Fitting an antibody to a DUF4015 protein

An arginine sits on one of this target's helices, offering a positive charge and a long, flat-tipped side chain beside a patch of aromatic residues. The target is a DUF4015 domain-containing protein from a marine sediment metagenome, and the binder is an antibody Fv. All structures and binding effects here are model predictions, so experiments could tell a different story.

The target sequence, possibly one domain of the full protein: MNSPDWYSPDSIDYSSSQIIWLMPHLQDIKTGFWPPRHSEVGYSGSSKGRVINKEAKFTKPCIVAAELEVKIEKQGLDGILLEYIYSNPQNYYENVQHVANALRVPTDEIFQRMRKTLERMTQ

The starting antibody: VH: EVQLVESGGGLVQPGGSLRLSCAASGFTLSDYAMHWVRQAPGKGLEWVAYIRLGGSGTSYADSVKGRFTISADTSKNTAYLQMNSLRAEDTAVYYCARQDDLLMLPFDYWGQGTLVTVSS VL: DIQMTQSPSSLSASVGDRVTITCRASQSNIYTLAWYQQKPGKAPKLLIYSASTLQSGVPSRFSGSRSGTDFTLTISSLQPEDFATYYCQQLNFSSPRWTFGQGTKVEIK

Computed backbone of the complex, before any changes:
């Protein structure tokens, strides 16, 4: 079995995969809580520096959340739709269908909008 | 236009090794998940492995875990399947396929396939 | 794990016939389904995604539907180029994520 995706706070560069991975966790990250890794916890001892105090550990997640929220806001409605659709992976297809119904468009149009939105957010 | 071209198939003895390549054009490899799917002669499709760069990494079917390794080289826009400890039951046409996994879509583009024959 | 059972495993039909192929999921979990067509010596071709949405360039005689765990591919009026093997494929977040049905061969009667 593959492990689920996991990114350290220091590794975030807002690729499309990272943006999607962050969405279900955004509310927790806003409070300074970073999702734990299955086999290892938190920040690594790599050459990118070490968190040596408790306050620094919570500050980086909050910065990531704030930066992501700015990216979402810049997309207007499409940012709101993206956040909703990816809020819970278990509900993904239901959320896509719900948005398609609310906007009175085919689901294919929702997919194309999300792809374009993700592309814009990575720039 | 989107194209996938497999290469590297051939005849190999049991226990041998082979490396397959999947050269992609018309899209950036790191934006998609790339899959290997095989089909034994006269049989159905069997998913083998996938790679997602910048994300979850890799996944393998139980039948190939520990023997096969999927990788990619973004500078060449190419995915690879390293096959070790090959067995007769690995004989198949191997396809590479692209998936827009971020949108949970299926495999929209496939290569032509490359035949791997594992025989004494 | 989610298993996909296609039925029938093969069928014979004439040009102009209405053909129905069923794919059943072993569980009712949230998932999506794709349909592929494969002709001998060729790679599979995506026909339908999200259970019922036609891929671009696919003739409108192909349609897909879902009822619970049952997924159906229908060819409303079979054409000579439609004699092929058809596969369903499920996608979900849990492993295995990409399970194919065993295939349905559509042959000339």

Residues are numbered sequentially along each chain, without an antibody numbering scheme. The arginine is target R115. At the start it forms a salt bridge with heavy-chain D100, while heavy-chain Y32 rests against it. Further along CDR-H3, heavy-chain L102, L103, M104 and L105 spread over target I20, Y92, Y93 and F111. CDR-H2 reaches target Y7 and S17, and light-chain F93 lies against target P89, Q90 and Y92.

The mutant combining heavy-chain G55->V and L102->I with light-chain Y31->L is predicted to lose a great deal of affinity. Beforehand, the backbone of heavy-chain G55 hydrogen-bonds to target Y7, heavy-chain L102 nestles against target S16, S17 and I20, and light-chain Y31 grazes target Y93. Valine and isoleucine both branch close to the backbone, which could strain either loop. The mutant cannot be placed reliably on the target, however, and no single mutation can be blamed.

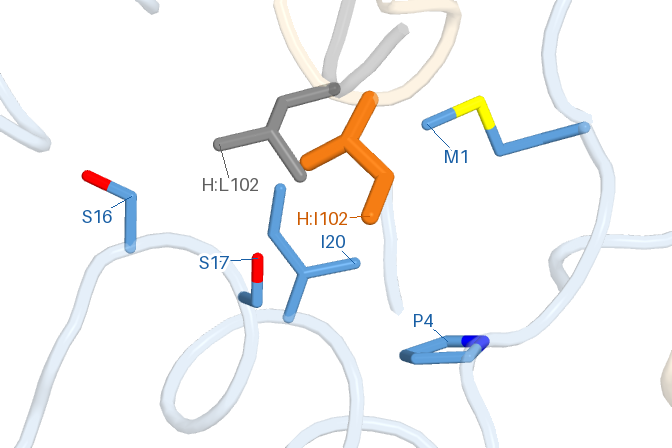
Heavy-chain L102->I near target S16, S17 and I20, with the old side chain in gray, the new one in orange and target residues in blue. Dashes in these pictures mark polar contacts in a single prediction; the text counts only contacts that most of the models share.

Heavy-chain Y32->S is modeled on its own, and it appears to impair binding severely. The CDR-H1 tyrosine lies against target R115, and with serine there is no dependable bound structure. An aromatic ring gives arginine a broad face to rest on, which serine is probably too small to replace.

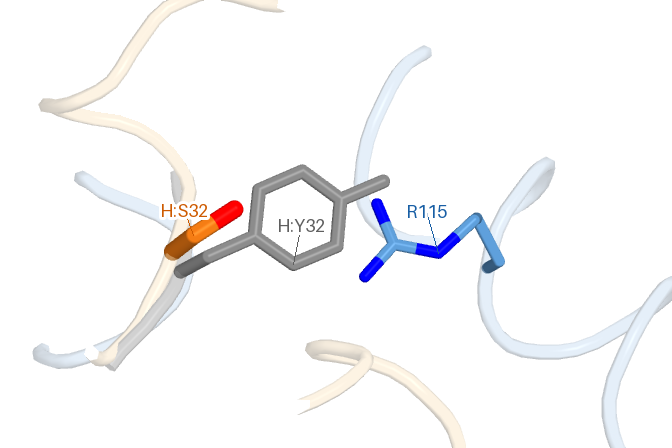
Heavy-chain Y32->S beside target R115, with the mutant laid onto the earlier design's pose.

Adding heavy-chain Y50->N, D100->K and M104->F should make binding far weaker, so the starting design stays. Of the original side chains, Y50 brushes target N2, D100 pairs with target R115, and M104 sits against target Y92 and Y93. The new contacts are uncertain. Turning a salt bridge into a meeting of positive charges is a natural suspect, though this mutant does not isolate it.

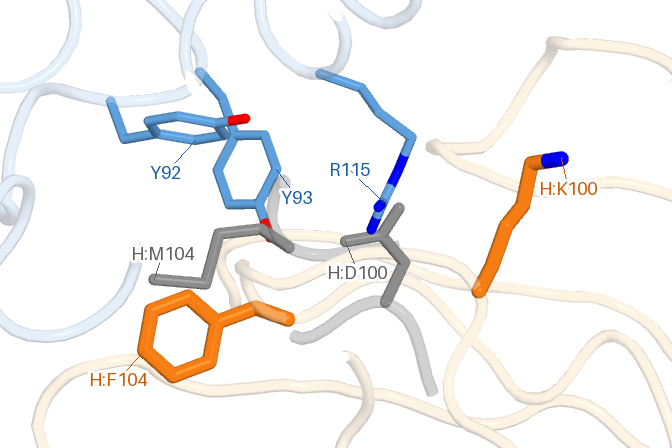
Heavy-chain M104->F and D100->K with target Y92, Y93 and R115, laid onto the earlier design's pose.

With heavy-chain Y50->N alone, predicted binding improves. The CDR-H2 tyrosine only skims target N2, and asparagine makes no lasting contact, so the contacts do not explain the gain. The result does suggest that the previous loss involves the other mutations. This becomes the best design so far.

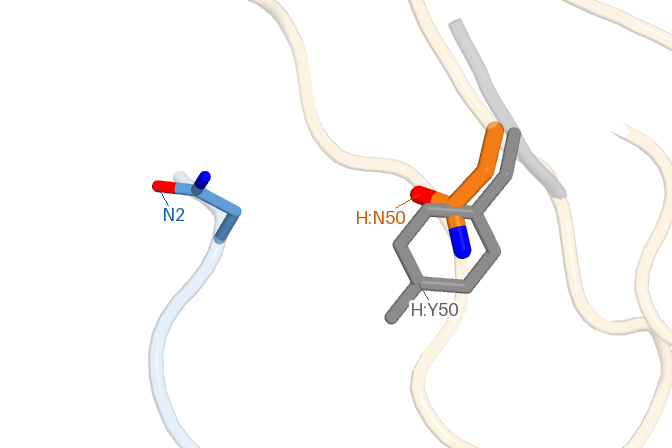
Heavy-chain Y50->N near target N2.

Introduced into that design, heavy-chain S56->K and M104->F with light-chain Y31->I produce a large loss in computed binding. Heavy-chain S56 had been at the fringe of target D5 and Y7, heavy-chain M104 against target Y86 and Y92, and light-chain Y31 against target Q90 and Y93. No trustworthy pose shows what replaces these contacts. Phenylalanine at heavy-chain 104 again accompanies a loss, but again in company.

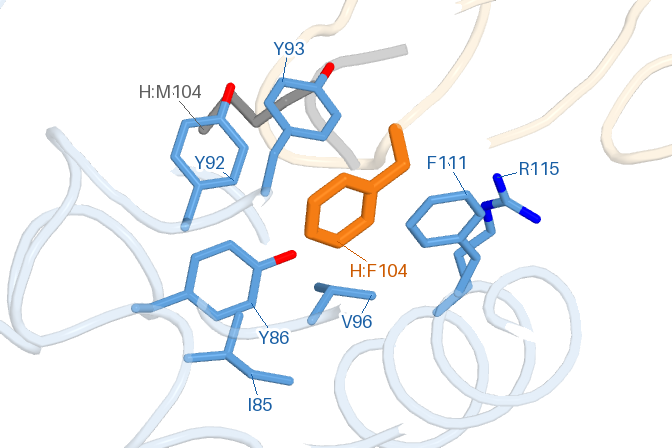
Heavy-chain M104->F among target Y86, Y92, Y93 and F111.

The heavy-chain M104->Y mutant is predicted to engage the target more strongly than the best design so far. Tyrosine keeps methionine's packing against target Y86 and Y92 and its backbone hydrogen bond to target Y93, while extending the packing to target P89 and Y93. Light-chain F93 also picks up target Q90. A ring with a polar tip plausibly suits this patch of tyrosines and proline, though whether the hydroxyl matters is unclear without phenylalanine tested alone. The tyrosine is carried forward.

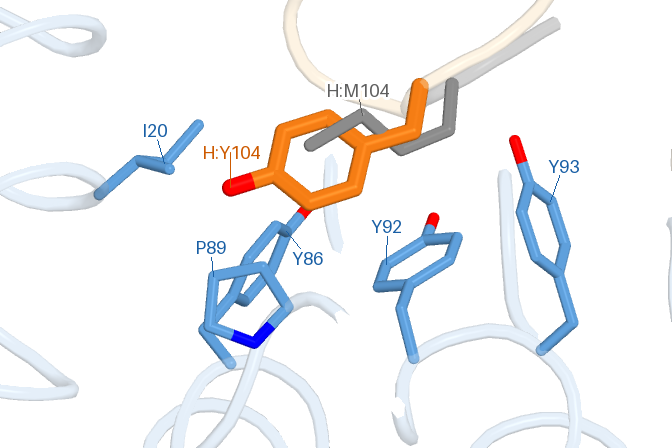
Heavy-chain M104->Y with target Y86, P89, Y92 and Y93.

The mutant with light-chain Y31->I, F93->Y and S95->H keeps about the same predicted affinity. Isoleucine settles against target Y93, which the old tyrosine only grazed, and the new ring at light-chain 93 still covers target P89 and Q90. Histidine gives up serine's faint contact with target N2, and a backbone hydrogen bond from heavy-chain G54 to target S15 disappears. Small gains and losses may cancel, and the mutations are not kept.

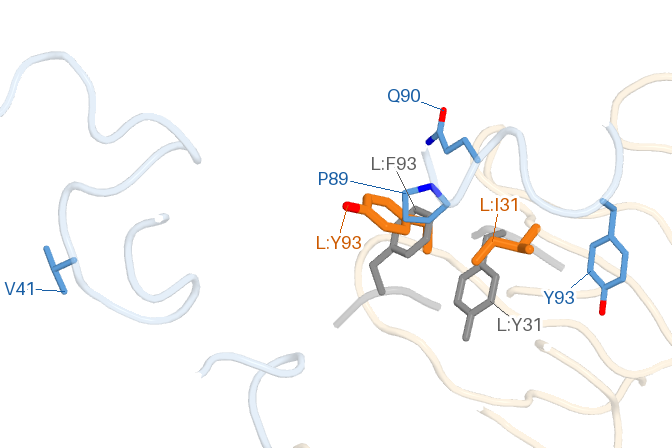
Light-chain F93->Y and Y31->I with target P89, Q90 and Y93.

Heavy-chain Y104->L is modeled with light-chain F93->P and S94->I, and the combination appears to impair binding greatly. It removes the heavy-chain ring from target Y86, P89, Y92 and Y93, and the light-chain ring from target P89 and Q90. Light-chain S94 has no stable contact to lose. Reduced aromatic packing or a CDR-L3 loop reshaped by proline could be responsible, but the bound structure is too uncertain to tell.

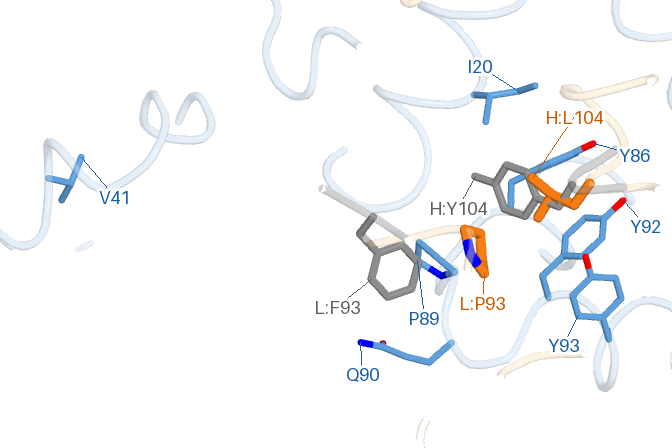
Heavy-chain Y104->L and light-chain F93->P with target Y86, P89, Q90, Y92 and Y93.

Adding heavy-chain G57->D should make binding little different. Glycine has no regular partner, whereas aspartate leans on target P4. The antibody shifts, bringing light-chain W98 against target N2 and breaking the hydrogen bond between heavy-chain G54 and target S15. It looks like an even trade, and the best design so far is unchanged.

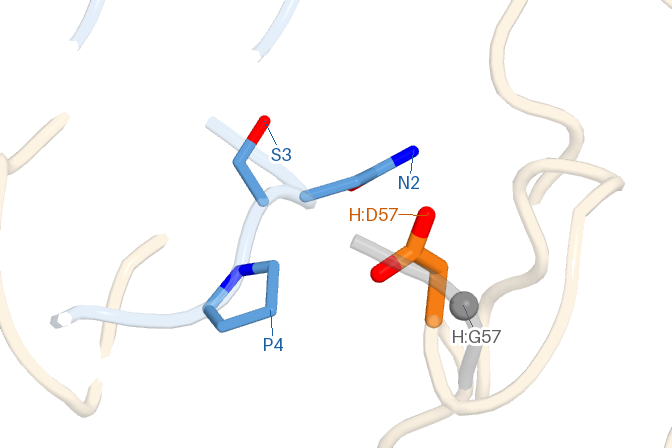
Heavy-chain G57->D beside target N2, S3 and P4.

For the heavy-chain S56->Q mutant, predicted binding persists roughly unchanged. Serine hardly reaches target S3 and Y7, while the longer glutamine hydrogen-bonds to target Y7 and S17. Heavy-chain S59 exchanges packing for a hydrogen bond to target N2, light-chain T32 bonds to target Y93, and heavy-chain G54 again lets go of target S15. Exposed hydrogen bonds may earn little because they replace bonds to water. The mutation is not adopted.

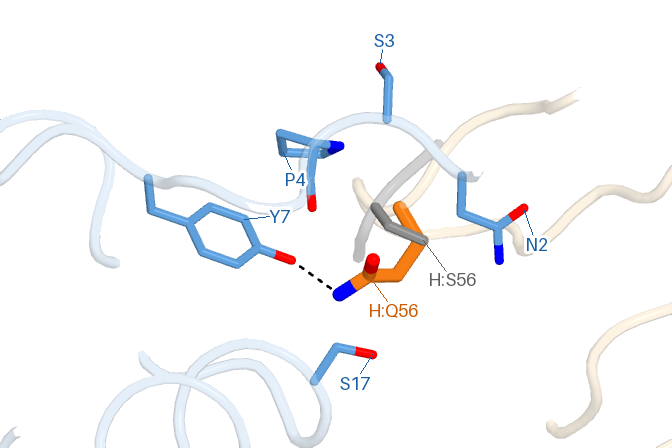
Heavy-chain S56->Q with target N2, S3, Y7 and S17.

Introduced together into the best design so far, heavy-chain S56->Q and G57->D with light-chain S50->F produce a gain in computed binding. Light-chain S50 touched only target Y93, and phenylalanine spans both Y92 and Y93. In a shifted pose, heavy-chain D57 meets target P4 and hydrogen-bonds to target Y7, while heavy-chain Q56 has no consistent contact. Target Y93 trades its hydrogen bond with the heavy-chain Y104 backbone for one with light-chain T53, and heavy-chain G54 and S59 lose contacts with target S15 and N2, respectively.

Since each heavy-chain mutation is neutral alone, fuller coverage of the target's tyrosines by phenylalanine is an attractive explanation. The mutations could also be cooperating, and all three are carried forward.

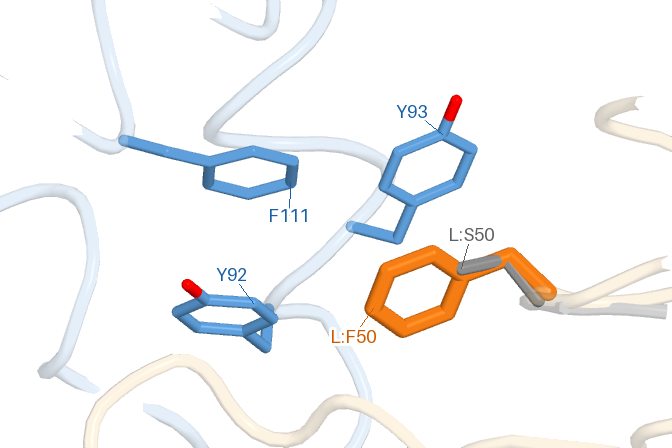
Light-chain S50->F with target Y92, Y93 and F111.

The mutant carrying heavy-chain Y32->K and Y104->M with light-chain F93->L loses much of its predicted affinity. The departing rings had, in that order, brushed target R115, pressed against target Y86 and Y92, and covered target P89. No credible complex emerges without them. Lysine may repel the arginine and methionine undoes an earlier gain, but their effects cannot be separated from that of leucine.

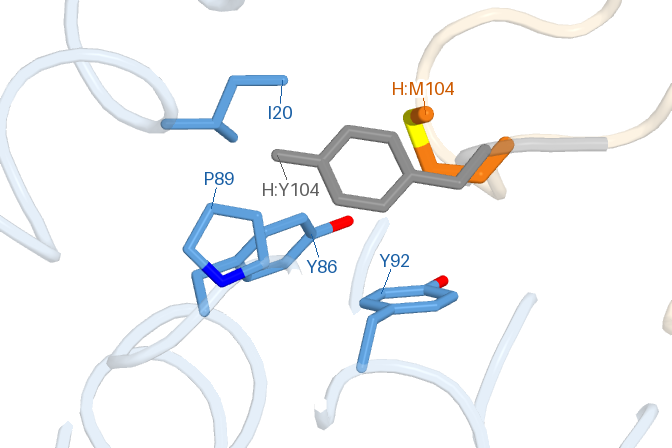
Heavy-chain Y104->M with target I20, Y86, P89 and Y92, laid onto the earlier design's pose.

Heavy-chain N50->Y is modeled with light-chain T32->Y and L91->M, and the set appears to enhance binding. The restored heavy-chain tyrosine rests on target P4, where asparagine had no steady partner. Neither light-chain position holds a contact before or after. As the pose shifts, heavy-chain G55 and Q56 form backbone hydrogen bonds with target N2, and heavy-chain D57 moves its packing from target P4 to Y7. Removing this same tyrosine helped earlier, so either its value depends on its surroundings or the light-chain mutations supply the gain indirectly. All three are kept.

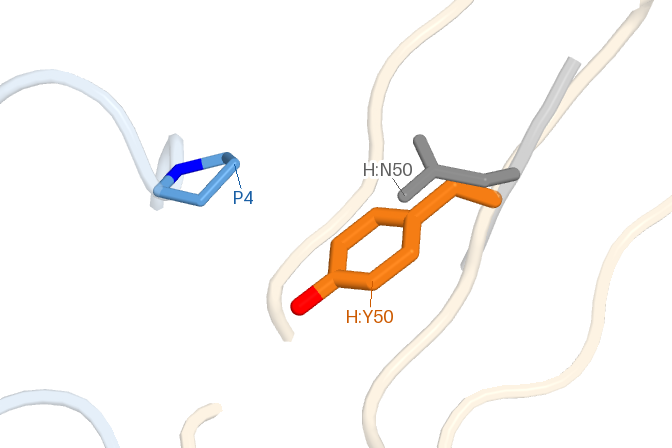
Heavy-chain N50->Y beside target P4.

Adding heavy-chain Y32->D and L102->Q with light-chain S95->K should make binding much weaker. Beforehand, heavy-chain Y32 lies against target R115, heavy-chain L102 fits among target S16, S17, I20 and L118, and light-chain S95 hydrogen-bonds to target D5. Both new charges look complementary on paper, yet the mutant has no reliable pose. Losing the ring and putting a polar amide into a partly hydrophobic site may outweigh any attraction.

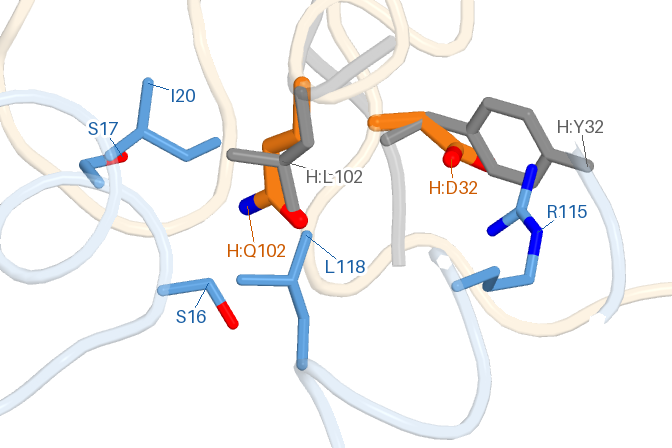
Heavy-chain L102->Q and Y32->D with target S16, S17, I20, R115 and L118.

The best design overall carries heavy-chain S56->Q, G57->D and M104->Y and light-chain T32->Y, S50->F and L91->M, with heavy-chain 50 back at its original tyrosine. It is predicted to bind far better than the start, and its interface is modeled with confidence.

Its sequence: VH: EVQLVESGGGLVQPGGSLRLSCAASGFTLSDYAMHWVRQAPGKGLEWVAYIRLGGQDTSYADSVKGRFTISADTSKNTAYLQMNSLRAEDTAVYYCARQDDLLYLPFDYWGQGTLVTVSS VL: DIQMTQSPSSLSASVGDRVTITCRASQSNIYYLAWYQQKPGKAPKLLIYFASTLQSGVPSRFSGSRSGTDFTLTISSLQPEDFATYYCQQMNFSSPRWTFGQGTKVEIK

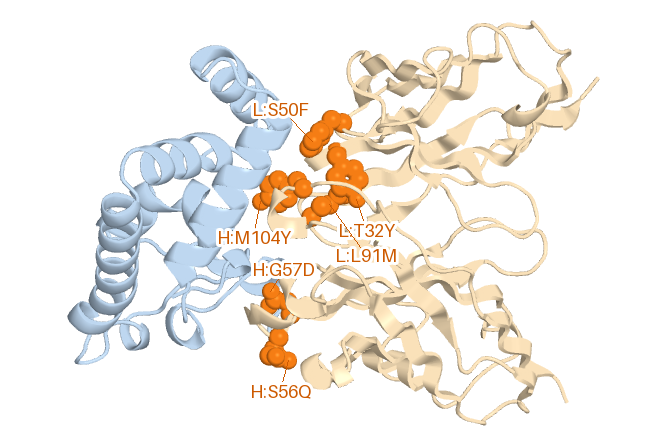
The whole final complex, with the target in pale blue, the binder in pale orange and side chains that differ from the start as orange spheres.

The predictions favor a binder that meets target R115 with a ring at heavy-chain 32 and an acid at heavy-chain 100, although only the ring is tested alone. They favor keeping the CDR-H3 leucines, with heavy-chain L102 against target I20 and L118, and the unvaried heavy-chain L103 and L105 against target F111. The target patch of Y86, P89, Y92 and Y93 appears to prefer aromatic partners: most clearly tyrosine at heavy-chain 104, supported by phenylalanine at light-chain 50 and either ring at light-chain 93. The target's N-terminal loop accepts several arrangements of polar CDR-H2 contacts, and extra hydrogen bonds there do not by themselves improve predicted binding.

The predictions argue against shrinking heavy-chain 32 to serine. More tentatively, because these mutations come in groups, they discourage placing positive charge near target R115, replacing heavy-chain L102 with a polar or differently branched side chain, and stripping the rings from heavy-chain 104 and light-chain 93.